# A nanobody against Trichoderma SSCRP

The starting design was a nanobody (VHH) that used all three CDRs to sit against loops, strands and a short helical stretch of the SSCRP protein from Trichoderma. All structures and outcomes here were computed, and none was tested experimentally.

Target sequence: MRFSEIFTFVACLATTAMAGADDKTPKASPSVYVCEHVGFGGLCRHLGAPLDSCQNVPADLNHKLSAVRPNLAAGVCRFYDDFNCQGNSFISTYPGVSDIVSIHPAFNDKIISFKCTGI

Starting design: QVQLVESGGALVQPGGSLRLSCAASGFTFPITITRWYRQAPGKEREWVAGISSLFGLTKYEDSVKGRFTISRDDARNTVYLQMNSLKPEDTAVYYCAKNVVISRNELKTYWGQGTQVTVSS

The predicted pose of the binder on its target:
Amino acid sequence: MRFSEIFTFVACLATTAMAGADDKTPKASPSVYVCEHVGFGGLCRHLGAPLDSCQNVPADLNHKLSAVRPNLAAGVCRFYDDFNCQGNSFISTYPGVSDIVSIHPAFNDKIISFKCTGI
Amino acid sequence: QVQLVESGGALVQPGGSLRLSCAASGFTFPITITRWYRQAPGKEREWVAGISSLFGLTKYEDSVKGRFTISRDDARNTVYLQMNSLKPEDTAVYYCAKNVVISRNELKTYWGQGTQVTVSS
Repeated sequence: MRFSEIFTFVACLATTAMAGADDKTPKASPSVYVCEHVGFGGLCRHLGAPLDSCQNVPADLNHKLSAVRPNLAAGVCRFYDDFNCQGNSFISTYPGVSDIVSIHPAFNDKIISFKCTGI
Repeated sequence: QVQLVESGGALVQPGGSLRLSCAASGFTFPITITRWYRQAPGKEREWVAGISSLFGLTKYEDSVKGRFTISRDDARNTVYLQMNSLKPEDTAVYYCAKNVVISRNELKTYWGQGTQVTVSS
């Protein structure tokens, strides 16, 4: 079973009670899961992603991230290589980027801030 | 170039139903987020509902939950807002907006022209 299918099936179980409203919606607040190592290893944390609000990565994870995963509620997220959503950036959505070293090598250990659209 | 056209706005009685459409022209993008907003005269625009192309995830403003349903038809490149049990306070111009991922680092927002919904007896 693929990784994304496992997460999707867990989220689907959470949404079955809402069948009449067409809800594949998890009720989670917008957030981004970030990790030190590729494949979502090492020190990991869920960071709040208030909609259209720039979030600076906490100092203990600053310059350390190699994997990021916006949750579904976060919509489209932009990740920046400077504070306050400045500098160069890339865009990601669920299920995120498990290997920034390979996919966005210029941003490995460079992500400092992010902003998400929500739904 | 993306163009969004809303339609379906009308005058209806309280308790009635309408279906609004937001049709996008010319192309499809795999990753989009479509939202409905509404603006009553003299008031600020407010978010009503949204749908993501990823797994069809939806979200609703509290006052419309259970009455409004957002849905998509990819074959017609159209997003719908089914509005049931309409109330006078639902009277507004309804706008669709689409956040479209154009490329790895480009996100564009498109707006429609709006469609008027009036609920009165």

Numbering runs sequentially along each chain, not by an antibody scheme. The target's last residue, Ile119, lay among binder residues Ile33, Arg35, Trp47, Ser52, Leu57 and Lys59. CDR2 also covered target Leu72, Thr93 and Tyr94, while CDR3 rested on target Val76 and made hydrogen bonds through its backbone to Arg78 and Ile91.

## The CDR3 edge and the CDR2 face

With R104D in CDR3, this binder was predicted to grip the target better. Like the arginine, Asp104 made a backbone-to-backbone hydrogen bond with target Ile91 and lay against target His104, while binder Ser52 lost contact with target Ile119. A short acidic side chain may have suited the histidine's surroundings, but the contacts did not explain the gain. This variant became the baseline.

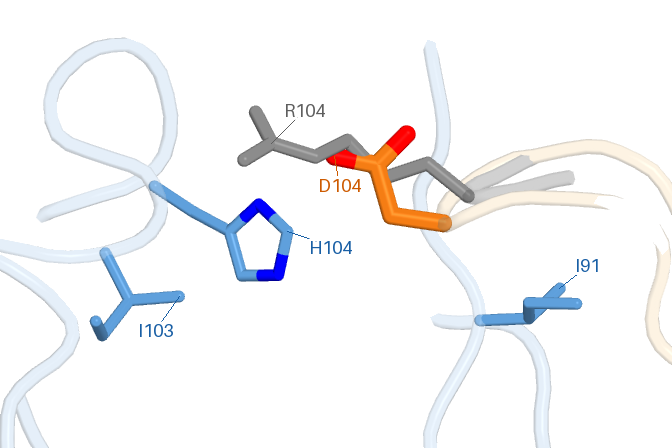
R104D, with the old side chain in gray, the new one in orange, and target Ile91, Ile103 and His104 in blue. In every panel, a dashed line is a polar contact in that particular model; the description keeps to bonds found in a majority of the models.

The L57W variant, in CDR2, looked like a step backward in the predictions and was not kept. In the baseline, Leu57 touched target Lys24, Thr25, Pro26, Leu72 and Ile119. Tryptophan kept all but Ile119, which binder Trp47 picked up, suggesting that the bulky indole at 57 fitted poorly beside the target's tail.

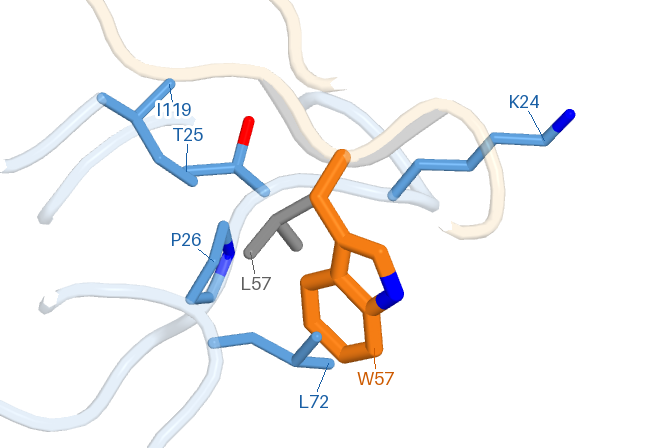
L57W near target Lys24 to Pro26, Leu72 and Ile119, with the old binder laid onto the new pose.

## Around the target's tail

The short version for R35W: likely far worse binding. Binder Arg35 had hydrogen-bonded to the backbone of target Thr117, Gly118 and Ile119 and leaned against Ile119. With tryptophan, which cannot offer that spread of hydrogen-bond donors, the binder could not be placed reliably.

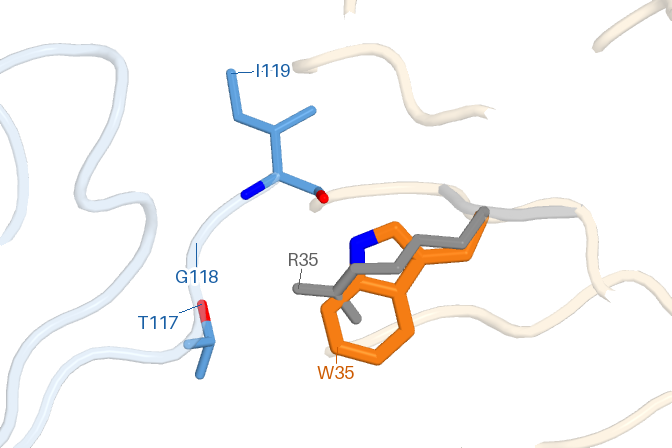
R35W laid onto the earlier pose, beside target Thr117, Gly118 and Ile119.

With R35Q, the predicted grip was far weaker. Glutamine can donate hydrogen bonds, yet this variant had no dependable binding position either. The target's tail probably needed arginine's reach, charge or multiple donors, and Arg35 stayed.

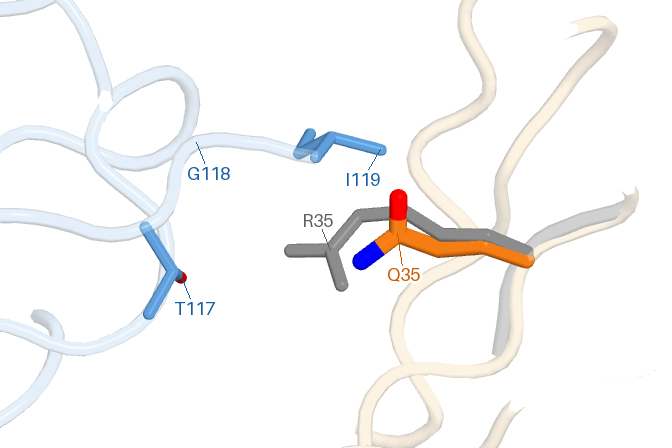
R35Q laid onto the earlier pose, beside target Thr117, Gly118 and Ile119.

The L57Y variant looked like a large improvement in predicted binding. Tyrosine gave up target Lys24 to Pro26, kept Leu72 and Ile119, and added Ala73. Binder Trp47 gained contact with target Ile119, while binder Arg35 and Thr58 lost hydrogen bonds to the backbone of target Thr117 and Lys24, respectively. A single ring apparently bridged helix and tail better than leucine or tryptophan did. Tyr57 joined Asp104 in the baseline.

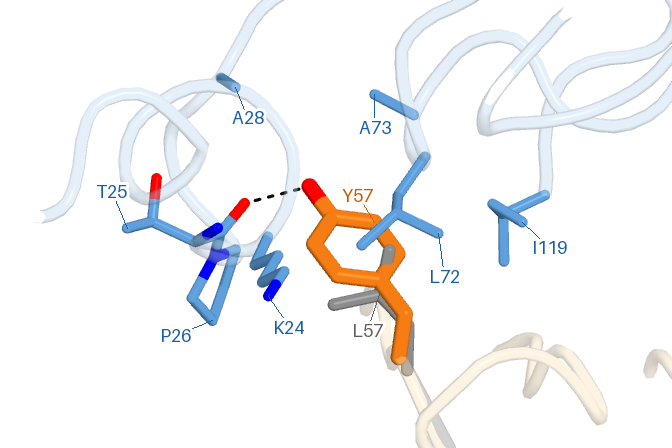
L57Y among target Lys24 to Pro26, Leu72, Ala73 and Ile119.

## CDR1 and CDR3 along the central loop and strands

The short version for I33Y: binding was expected to be far worse. Ile33 in CDR1 had nestled against target Gly75, Val76 and Ile119. Tyrosine kept all three and also reached Thr93, so the contacts alone did not explain the loss; the ring may have been too bulky.

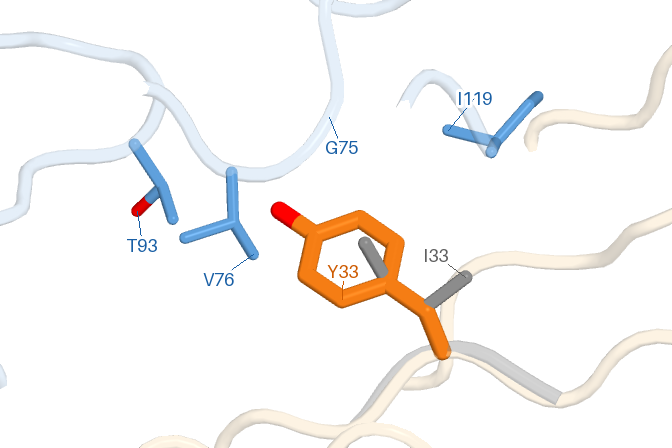
I33Y near target Gly75, Val76, Thr93 and Ile119, with the old binder laid onto the new pose.

With S103R in CDR3, the modelled hold on the target was far weaker. Serine had only grazed target Ile91, and arginine found no consistent partner. Binder Val101 also came away from target Val76, suggesting that the long charged side chain disturbed the loop. Ser103 stayed.

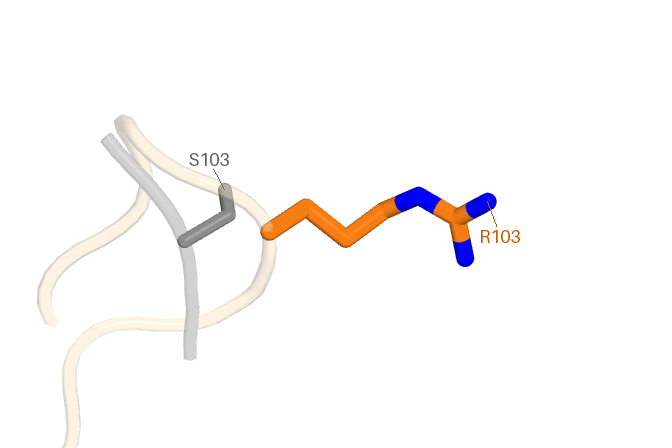
S103R, with the old binder laid onto the new pose and no target residue near enough to draw.

The I33T variant looked like a large step backward in the predictions. No reliable pose emerged. Threonine is branched like isoleucine but smaller and polar, so it probably covered target Gly75, Val76 and Ile119 poorly. The baseline kept Ile33.

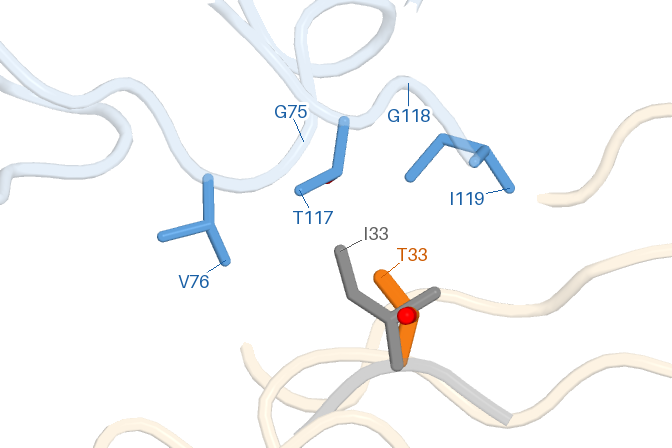
I33T laid onto the earlier pose, near target Gly75, Val76 and Ile119.

The short version for N105S: likely no real change in binding. Binder Asn105 had hydrogen-bonded to target Arg78 through both backbone and side chain. Serine kept only the backbone bond, so the side-chain bond seemed dispensable. The substitution was not carried forward.

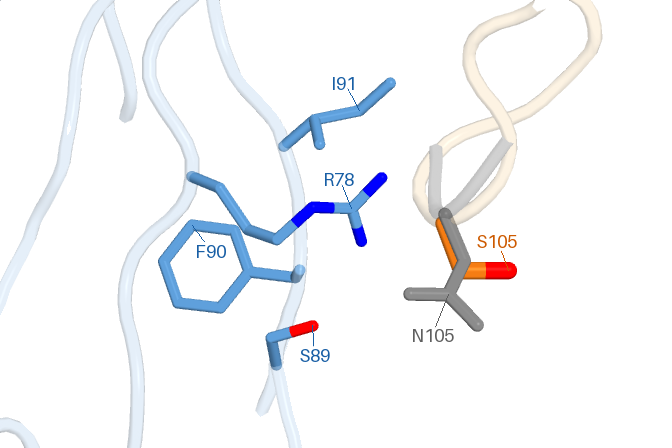
N105S beside target Arg78, Ser89, Phe90 and Ile91.

With R35D and D104Y together, this binder was predicted to grip far worse. It had no trustworthy pose in which to check the old hydrogen bonds to the target's tail and Ile91. Reversing the charge at 35 was a plausible cause, given the other Arg35 variants, but its effect could not be separated from that of Tyr104. Neither was kept.

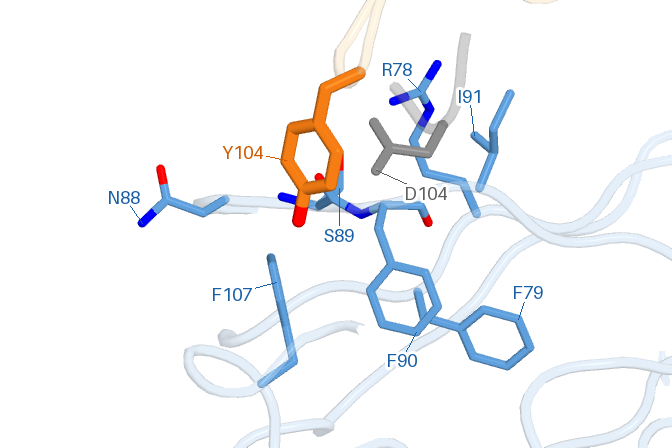
D104Y laid onto the earlier pose, near target Arg78, Ser89, Phe90 and Ile91.

## The hydrophobic side chains of CDR1 and CDR2

The F55M variant looked like a major setback for predicted binding. Methionine still met target Leu72 and Tyr94, as binder Phe55 had, but the binder shifted and its Val101 lost target Val76. A rigid aromatic ring may have seated CDR2 in a way that a flexible chain could not, and Phe55 stayed.

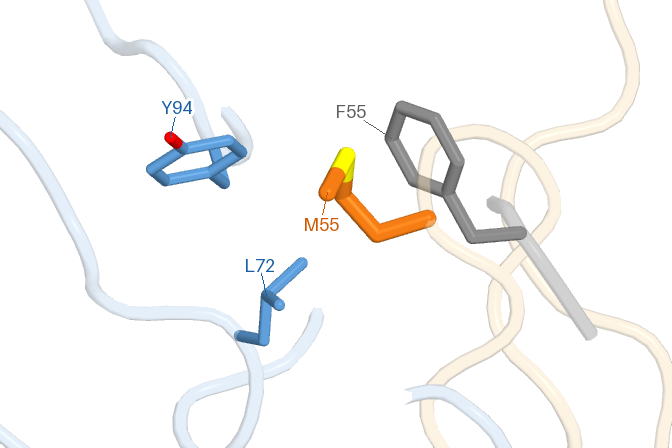
F55M beside target Leu72 and Tyr94.

The short version for Y57K with D104S: likely much worse binding. The binder could not be positioned with confidence. Lysine put a charge where tyrosine had covered nonpolar target Leu72, Ala73 and Ile119, and serine removed the acidic group near target His104. Either could have contributed, and both were dropped.

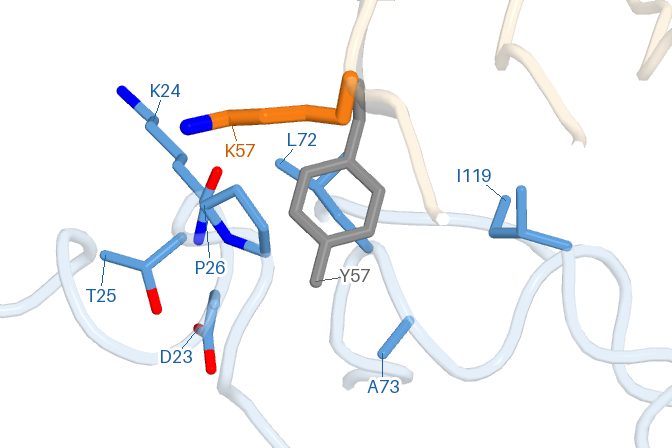
Y57K laid onto the earlier pose, near target Asp23 to Pro26, Leu72, Ala73 and Ile119.

With I33F, the computed grip was far poorer. No convincing arrangement replaced the packing of binder Ile33 against target Gly75, Val76 and Ile119. Alongside the tyrosine and threonine results, this suggested that the site needed a side chain both compact and nonpolar.

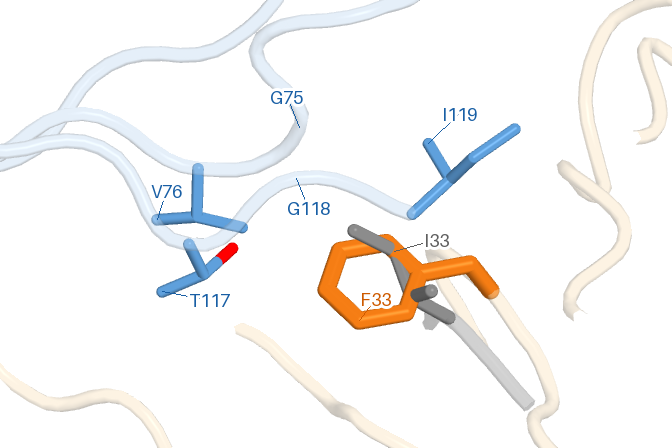
I33F near target Gly75, Val76 and Thr117 to Ile119.

The I31N variant looked like a long step backward in the modelling. Both side chains only brushed target Thr93, but the binder's pose moved. That faint contact did not explain the loss, though isoleucine may have helped to shape CDR1. The baseline retained both Ile31 and Ile33.

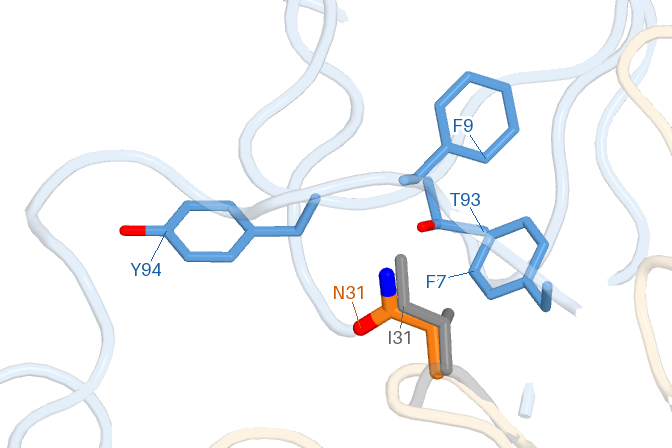
I31N near target Phe7, Phe9, Thr93 and Tyr94, with the old binder laid onto the new pose.

## The flanks of CDR3 and CDR2

The short version for N99L with N105T: likely far better binding. Binder Leu99 settled against target Thr117, which asparagine had hardly reached, while Thr105 kept only the backbone hydrogen bond to target Arg78. Binder Arg35 switched its bond from the side chain of target Thr117 to its backbone, and binder Leu54 gained target Tyr94. Closer packing at the tail was a plausible reason, but neither substitution was tried alone. Both entered the baseline.

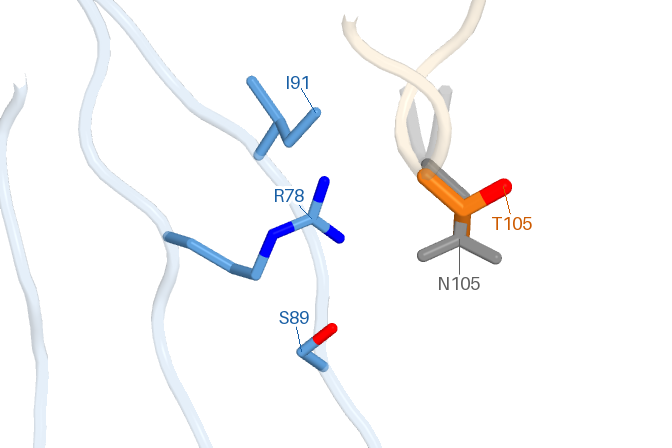
N105T near target Arg78, Ser89 and Ile91, with the old binder laid onto the new pose.

With T58Q, this binder was predicted to grip the target about the same. Binder Thr58 had hydrogen-bonded to the backbone of target Asp23, which glutamine only skimmed. That bond apparently mattered little, and the baseline kept threonine.

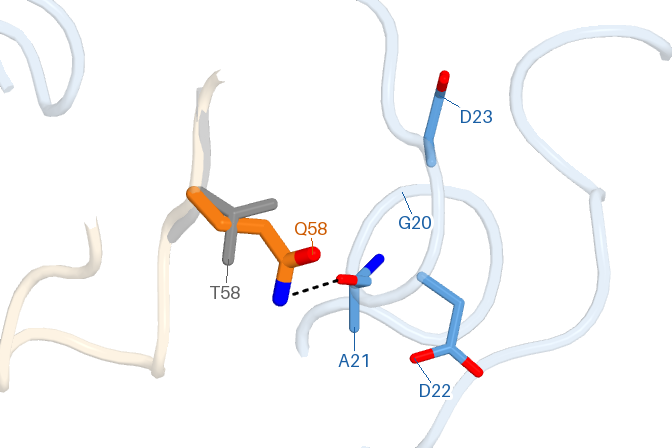
T58Q beside target Gly20, Ala21, Asp22 and Asp23.

## The whole interface

The best design carried R104D, L57Y, N99L and N105T. It was predicted to bind far better than the start, and its interface was modelled with confidence.

Final design: QVQLVESGGALVQPGGSLRLSCAASGFTFPITITRWYRQAPGKEREWVAGISSLFGYTKYEDSVKGRFTISRDDARNTVYLQMNSLKPEDTAVYYCAKLVVISDTELKTYWGQGTQVTVSS

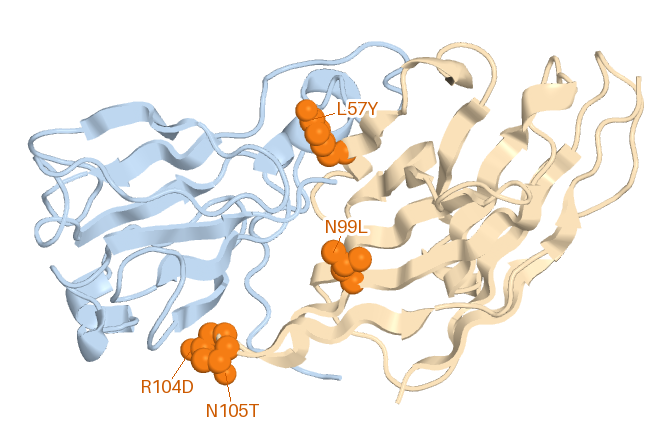
The final complex, with the target in pale blue, the binder in pale orange and the side chains that differ from the start as orange spheres.

The predictions favored a binder that enclosed the target's tail, with arginine at 35 bonding to the backbone of target Thr117 to Ile119 and a compact, nonpolar isoleucine at 33 alongside. They also favored single aromatic rings in CDR2: phenylalanine at 55 against target Leu72 and Tyr94, and tyrosine at 57 spanning target Leu72, Ala73 and Ile119.

In CDR3, the favored design held target Arg78 and Ile91 through its own backbone. Aspartate was preferred to arginine at 104, and leucine at 99 with threonine at 105 was favored as a pair. Side-chain hydrogen bonds from binder positions 58 and 105 appeared optional.

The predictions argued against replacing Arg35, putting an aromatic or small polar residue at 33, and using asparagine at 31, methionine at 55, tryptophan at 57 or arginine at 103. Lysine at 57 and serine or tyrosine at 104 fared poorly too, but were seen only in double substitutions.